A minibinder against a cotton reverse transcriptase

How does a small protein hold on to a surface that is part grease and part charge? Our site, on a reverse transcriptase from Gossypium australe, mixes β-strands rich in hydrophobic residues with loops that carry aspartates and asparagines. A binder has to cover the nonpolar patches while finding partners for whichever polar groups it takes away from water.

Here is the target: MESIQRICGFANGIDVDATGSRGSHIDVVVEENDGAETWRFTGFYGEPVEQNRKVSWELLRALHNGNNLPWLVAGDFNEILFSFEKQGGRIREERQMDAFRKILDDCELADLGFSGQWCTWERGRLVSNNIRERLDRGVANTSWWELFPNFEVCHLQHSFSDHCPLVVNTNRNGDRSNNEQQ

And here is our 65-residue starting binder: QKKRNFLFIFTFGDLPAVVFFKPNITDEQLKKLKEWLESKTDIDGTKEGVEKYIKEIKEFLEKLN

Computed backbone of the complex, before any changes:
Amino acid sequence: MESIQRICGFANGIDVDATGSRGSHIDVVVEENDGAETWRFTGFYGEPVEQNRKVSWELLRALHNGNNLPWLVAGDFNEILFSFEKQGGRIREERQMDAFRKILDDCELADLGFSGQWCTWERGRLVSNNIRERLDRGVANTSWWELFPNFEVCHLQHSFSDHCPLVVNTNRNGDRSNNEQQ
Amino acid sequence: QKKRNFLFIFTFGDLPAVVFFKPNITDEQLKKLKEWLESKTDIDGTKEGVEKYIKEIKEFLEKLN
Repeated sequence: MESIQRICGFANGIDVDATGSRGSHIDVVVEENDGAETWRFTGFYGEPVEQNRKVSWELLRALHNGNNLPWLVAGDFNEILFSFEKQGGRIREERQMDAFRKILDDCELADLGFSGQWCTWERGRLVSNNIRERLDRGVANTSWWELFPNFEVCHLQHSFSDHCPLVVNTNRNGDRSNNEQQ
Repeated sequence: QKKRNFLFIFTFGDLPAVVFFKPNITDEQLKKLKEWLESKTDIDGTKEGVEKYIKEIKEFLEKLN
């Protein structure tokens, strides 16, 4: 598995790598305001096969080691944190959800929540066979929360994939709203 | 009049997430972007189709300025 890491300035901010590989990630350092606001983003894709999922958690731990930046990790983790994040189908094993919660805790990452439709993945057209799960999310460390206290994570409507797009808005205008309240 | 920094992520099956940044987006621009993203159909899941879609997103983001 080749790790891909990019560093970009926060001007037009586009760094994309569509090289297909399971367990892949994109790791970027974002610099704002001439370096005054520097933070790290990791686009993360968890192993879709349950038997391989601990490889994903080991990767996340390796990414965490030595990190001192405000850090956002977002993408498809292919696992849920709690049983209420799945409706329909078979109940996911508690062991797997516990492992996911544990690796987030070990990496000092907390779930950011969301707005919009709760599920990020859906299959089945009938009530009797519909399955919905929250497989995609953003998680961040405390310093990232402190850097962007007015963040938003939005789930967009499904239109071209079983997964919905995730939108993370750092709400930088909130940092300026104190100057505009007059 | 509010400005927002913006980051979004797409998932395409087994492909890594696609990430875009749009600094200083207004509420109106964000609404247009969300509506445009939700209107997209006929996305080809091949490498070429994904690359075309990425190019379209980049062009749309540039037009929002």

In this design, the binder's first strand pairs with the target's backbone at L166, V168 and T170. Its second strand lies against target F10, V30 and F41, while its two helices reach target L156 and F160.

Every structure and every change in binding that follows comes from a computational model, and none has been measured. Each candidate is built on the best design so far, the incumbent, and is judged against it.

Candidate 1. A note on T11K: predicted binding goes down. Binder T11 sits in the loop after the first strand, where it nestles against target D76 and H163 and hydrogen-bonds to D136. Lysine might seem a natural partner for those aspartates, but the model cannot place this variant with confidence, so we have no new contacts to read. Perhaps the spot suits a short hydroxyl side chain and has no room for a long, charged one. We keep the threonine.

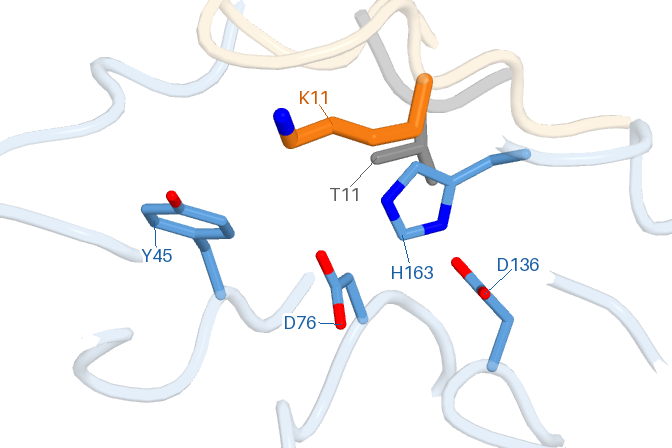
T11K near target Y45, D76, D136 and H163, with the old side chain in gray, the new one in orange and target residues in blue. These views use one predicted model apiece and draw its polar contacts as dashes; the text goes by what most predictions agree on, which may be fewer bonds.

Candidate 2. Incorporating N5D is expected to reduce affinity. Binder N5, on the first strand, hydrogen-bonds to target E32 and pairs through its backbone with T170. Aspartate has nearly the same shape, but it gives up the amide's hydrogen-bond donor and would put a negative charge beside a glutamate. That repulsion is only an inference, since the variant's position on the target is again uncertain. The asparagine stays.

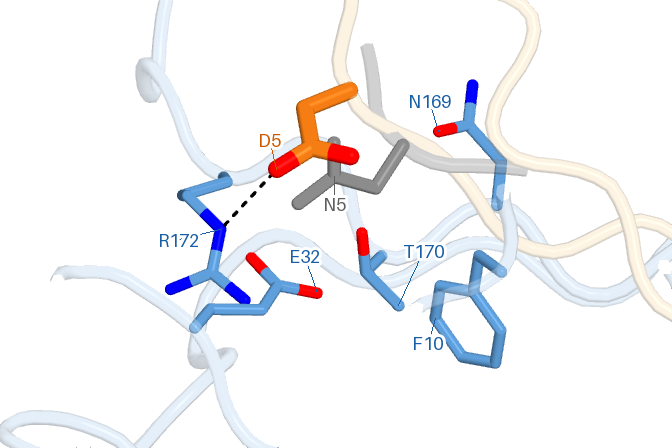
N5D beside target F10, E32, N169, T170 and R172.

Candidate 3. Against the target, the D14K/K58R variant is predicted to perform on par with the incumbent. Binder loop residue D14 grazes target Y45, and the lysine replacing it finds no lasting partner. On the second helix, R58 forms a salt bridge with target D15, where K58 had no stable contact. But the binder shifts: L7 comes off target V168, F21 comes off V30, and T11 loses its hydrogen bond to D136. The gain and the losses may cancel, and we keep neither mutation.

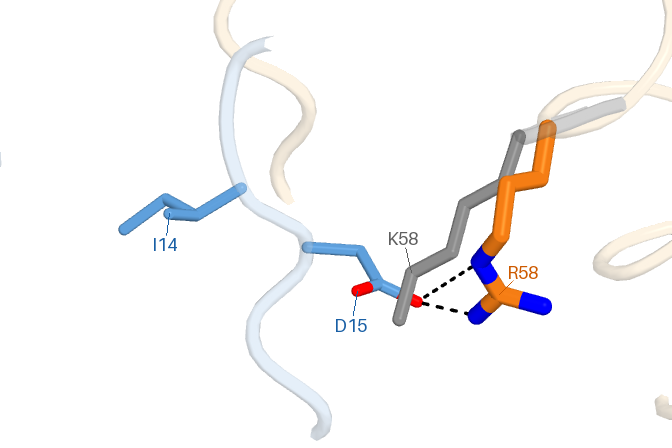
K58R with target I14 and D15.

Candidate 4. A note on R4N/F6I/A17M: predicted binding goes up sharply. On the first strand, binder R4 rested on target N171, whereas N4 lies against N169 and hydrogen-bonds to it. Binder position 6 also turns to target N169, having touched V167 as a phenylalanine. In the loop, binder A17 only skimmed target D17 and I26, but methionine's long, flexible side chain settles onto I26, G43 and F44. Both the new hydrogen bond and the extra nonpolar burial could help, though with the mutations arriving together and the binder repositioning, we cannot divide the credit. This is our new incumbent.

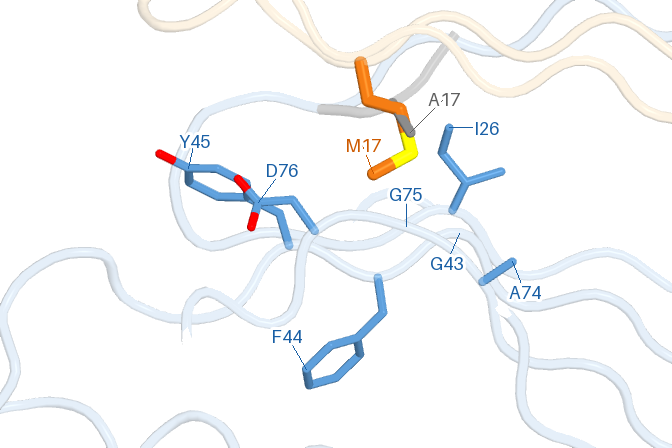
A17M among target I26, G43, F44, Y45, A74, G75 and D76.

Candidate 5. Incorporating P23L is expected to leave affinity about where it is. Binder P23, at the end of the second strand, leans on target F10 and G13, and leucine holds on to neither. The binder shifts, so that its P16 reaches target Y45 and its F20 reaches I26 and F41, while M17 leaves G43 and F44, and V19 leaves F41. It looks like an even exchange of nonpolar contacts, and the proline remains.

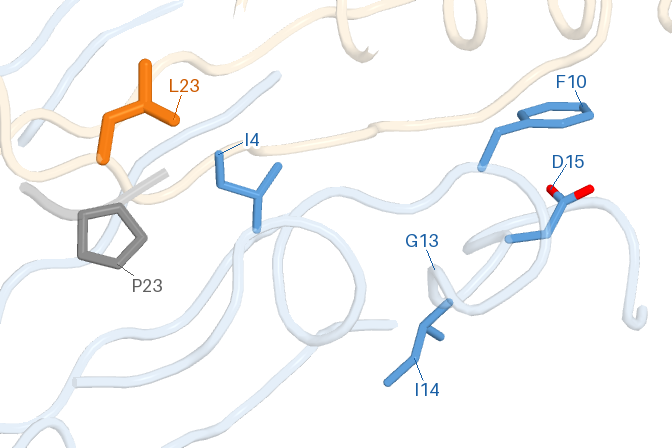
P23L near target I4, F10, G13, I14 and D15.

Candidate 6. Against the target, the E38D variant is predicted to do worse than the incumbent. Binder E38, on the first helix, lies along target L156 and Q157. Aspartate carries the same charge but is one methylene shorter, and it makes no sustained contact. Binder K34 and L37 also lose L156, and a new contact between binder K2 and target N173 evidently does not compensate. The glutamate's reach seems to help seat this helix, and we retain it.

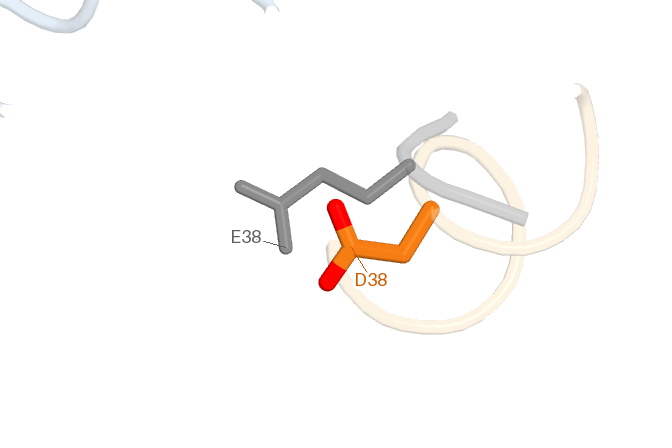
E38D, with the old binder laid onto the new pose and no target residue near enough to draw.

Candidate 7. A note on F8W: predicted binding goes down. Binder F8, in the middle of the first strand, rests on target V167, and so does tryptophan. The binder moves, however: its N4 gives up the hydrogen bond to target N169 and touches N171, its K2 reaches N173, and its K34 slips off L156. The larger ring finds no additional partner and may be nudging the strand out of place. The incumbent stands.

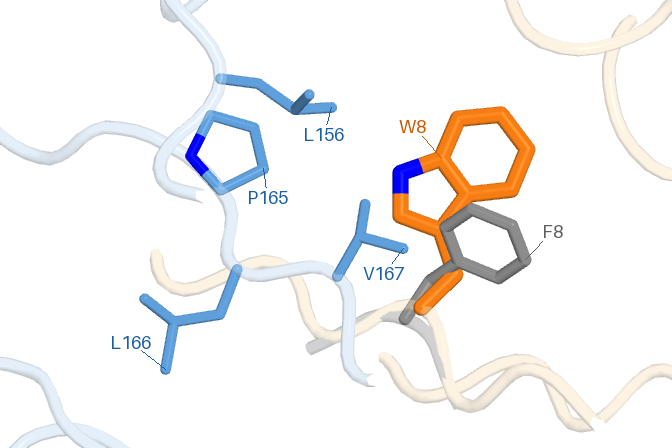
F8W with target L156, P165, L166 and V167.

Candidate 8. Incorporating D14Y/F20Y/Y53W is expected to reduce affinity. Binder position 14 stays clear of the target with either side chain. On the second strand, binder F20 brushes target V16, while Y20 rests on target I7. On the second helix, W53 sits against target F160 just as Y53 did. Binder T11 even gains a hydrogen bond to target H163, and K2 touches N173. These contacts do not explain the decline, nor can we pin it on one mutation. All three are dropped.

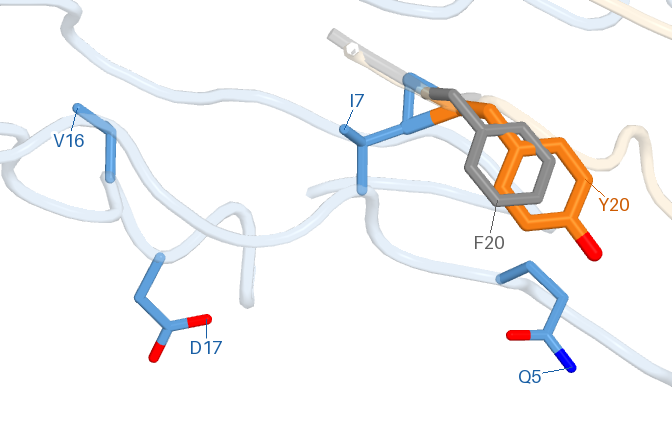
F20Y near target Q5, I7, V16 and D17.

Candidate 9. Against the target, the V18I/K34I variant is predicted to match the incumbent, more or less. Binder V18, on the second strand, only just reaches target D17, and after a shift in the pose I18 is equally marginal beside target R6 and I7. On the first helix, I34 touches target L156, as K34 already does. The added hydrophobicity seems to bury little that is new, and neither mutation goes forward.

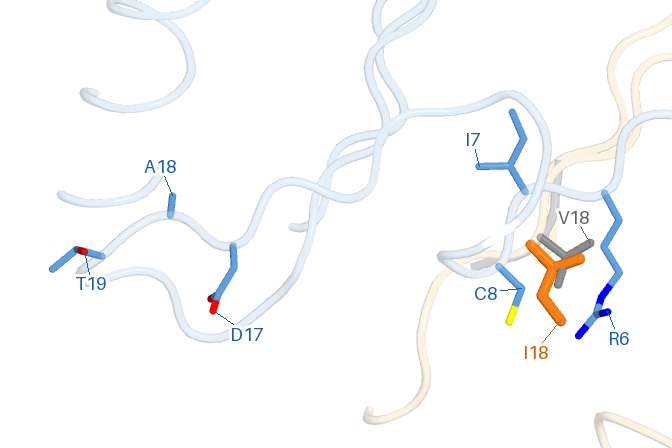
V18I near target R6, I7, C8, D17, A18 and T19.

Candidate 10. A note on L7I/V18R: predicted binding goes up. Binder I7 keeps the leucine's contacts with target W39 and F41 and its backbone pairing with V168, and now packs against V168 as well. Isoleucine is β-branched, which generally suits a strand. Binder R18 stretches along target D17 and forms a salt bridge with D15, offering this acidic loop a charge that neither valine nor isoleucine could. Elsewhere, binder F21 meets target I7, and K58 meets D15. Either mutation or both may be responsible, and the pair joins the incumbent.

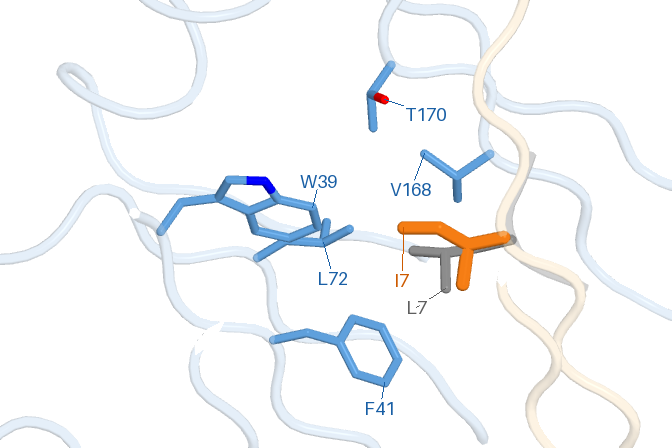
L7I among target W39, F41, L72, V168 and T170.

Candidate 11. Incorporating N4V/K22Q/P23A is expected to reduce affinity severely. Valine cannot reproduce binder N4's side-chain hydrogen bond to target N169, and it rests on N171 instead. On the second strand, Q22 touches target F10, where K22 had skirted N12 and G13, while A23 loses the proline's hold on F10 and A11.

As the binder shifts, its I7 loses packing with target V168, M17 leaves G43, and R18 loses its salt bridge. Binder D14 also ends up near the like charge of target D162. New contacts from binder R18 to target Y45 and from F20 to I26 apparently fall well short. Since P23L was tolerated, losing the proline may not be the main cause, but no mutation is isolated here. We discard all three.

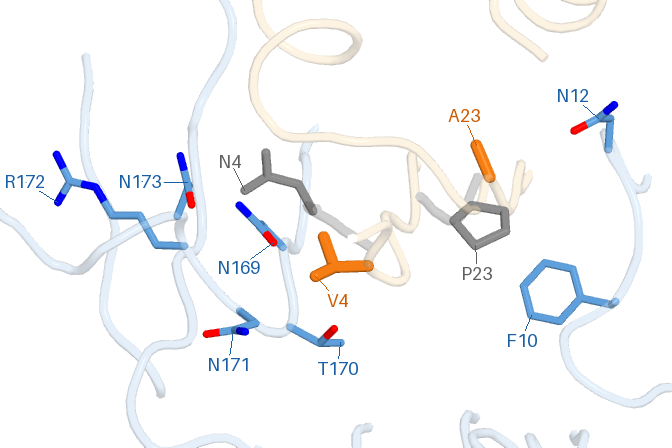
N4V and P23A with target F10, N12, N169, T170, N171, R172 and N173.

Candidate 12. Against the target, the F20W variant is predicted to fall behind the incumbent. Binder F20 now lies on target D15, and tryptophan does the same. The losses come around it: binder V19 leaves target I26, F21 leaves I7, and K58 leaves D15. The bulkier ring may keep the second strand from settling closely, so phenylalanine stays.

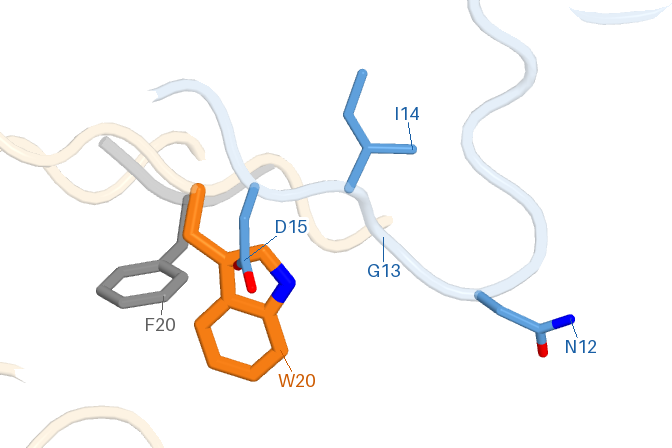
F20W beside target N12, G13, I14 and D15.

Candidate 13. A note on F8L: predicted binding goes up. Leucine preserves the contact with target V167, and binder I6, its neighbor on the same face of the strand, now reaches V167 too. Taken with F8W, this gives us an order at position 8: leucine, then phenylalanine, then tryptophan. A smaller side chain plausibly lets the paired strands fit more snugly. F8L enters the incumbent.

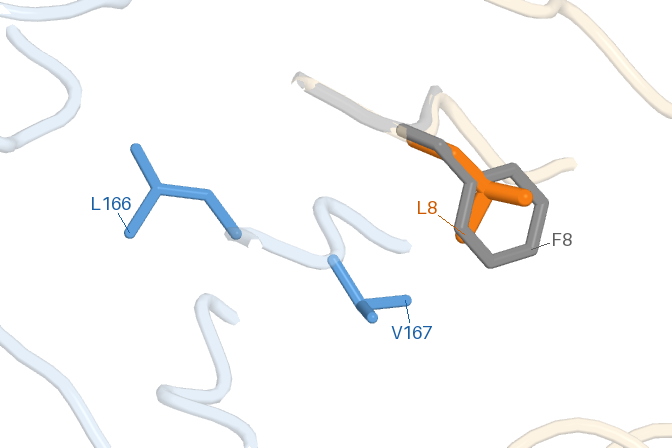
F8L with target L166 and V167.

Candidate 14. Incorporating I6F is expected to cut affinity steeply. Binder I6 spans target V167 and N169, whereas phenylalanine touches only V167. Binder N4 loses both its packing and its hydrogen bond with N169, and I7 comes away from target W39. Binder K2 gains a backbone hydrogen bond to target N173, but it also presses against the like-charged R172. This mutation undoes one part of candidate 4 alone, so in the present design isoleucine matters, probably because its compact shape keeps the neighboring residues seated. We keep it.

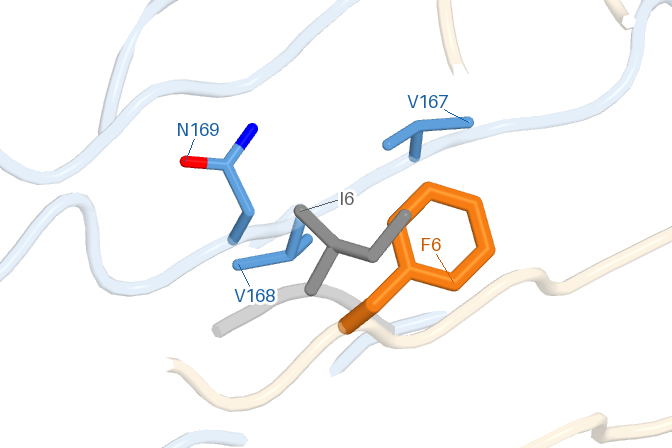
I6F with target V167, V168 and N169.

Candidate 15. Against the target, the D14K variant is predicted to perform about as well as the incumbent. Binder D14 has no regular partner, and lysine merely brushes target Y45. Reversing the charge makes little difference, as we might expect at the fringe of an interface, and the incumbent is unchanged.

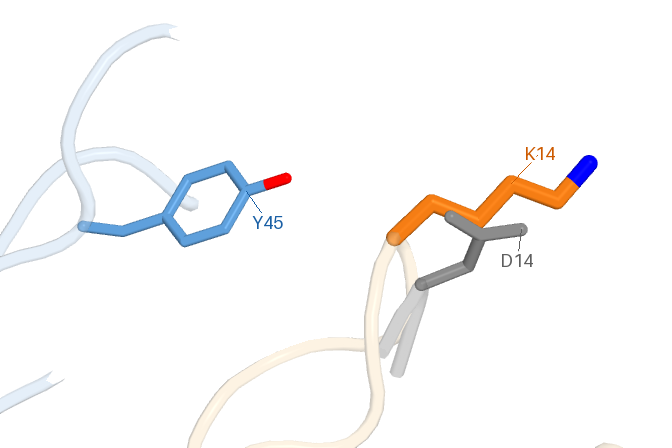
D14K near target Y45.

Our best design overall is therefore candidate 13, which carries R4N/F6I/L7I/F8L/A17M/V18R. The model is confident in its interface and predicts far better binding than for the starting design.

Here is its sequence: QKKNNIILIFTFGDLPMRVFFKPNITDEQLKKLKEWLESKTDIDGTKEGVEKYIKEIKEFLEKLN

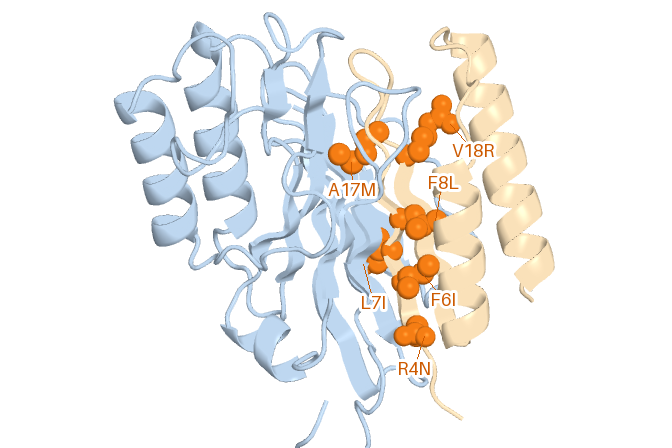
The final complex, with the target in pale blue, the binder in pale orange and the side chains that differ from the start as orange spheres.

So what does this target want? Above all, the predictions favor a strand paired with its L166, V168 and T170 and lined with modest aliphatic side chains. Binder I6 and L8 cover target V167, while I7 and I9 meet the hydrophobic patch around F41. They also favor small, neutral polar residues at the hydrogen-bonding spots: binder N4 for target N169, N5 for E32, and T11 for D136.

Beyond that strand, the favored design lays binder M17, V19 and F21 over the nonpolar surface that includes target I26, V30, F41 and F44. It offers the positive charges of R18 and K58 to target D15, keeps a full-length glutamate at binder position 38 for target L156 and Q157, and surrounds target F160 with binder F12, I43 and Y53. The support for M17, R18, N4 and I7 comes from grouped mutations, so their individual contributions are less certain.

Finally, the predictions advise against aromatic rings at binder positions 6 and 8, tryptophan at 20, aspartate at 5 or 38, and lysine at 11. At this site, they tend to reward a side chain that fits its own spot and lets its neighbors keep theirs.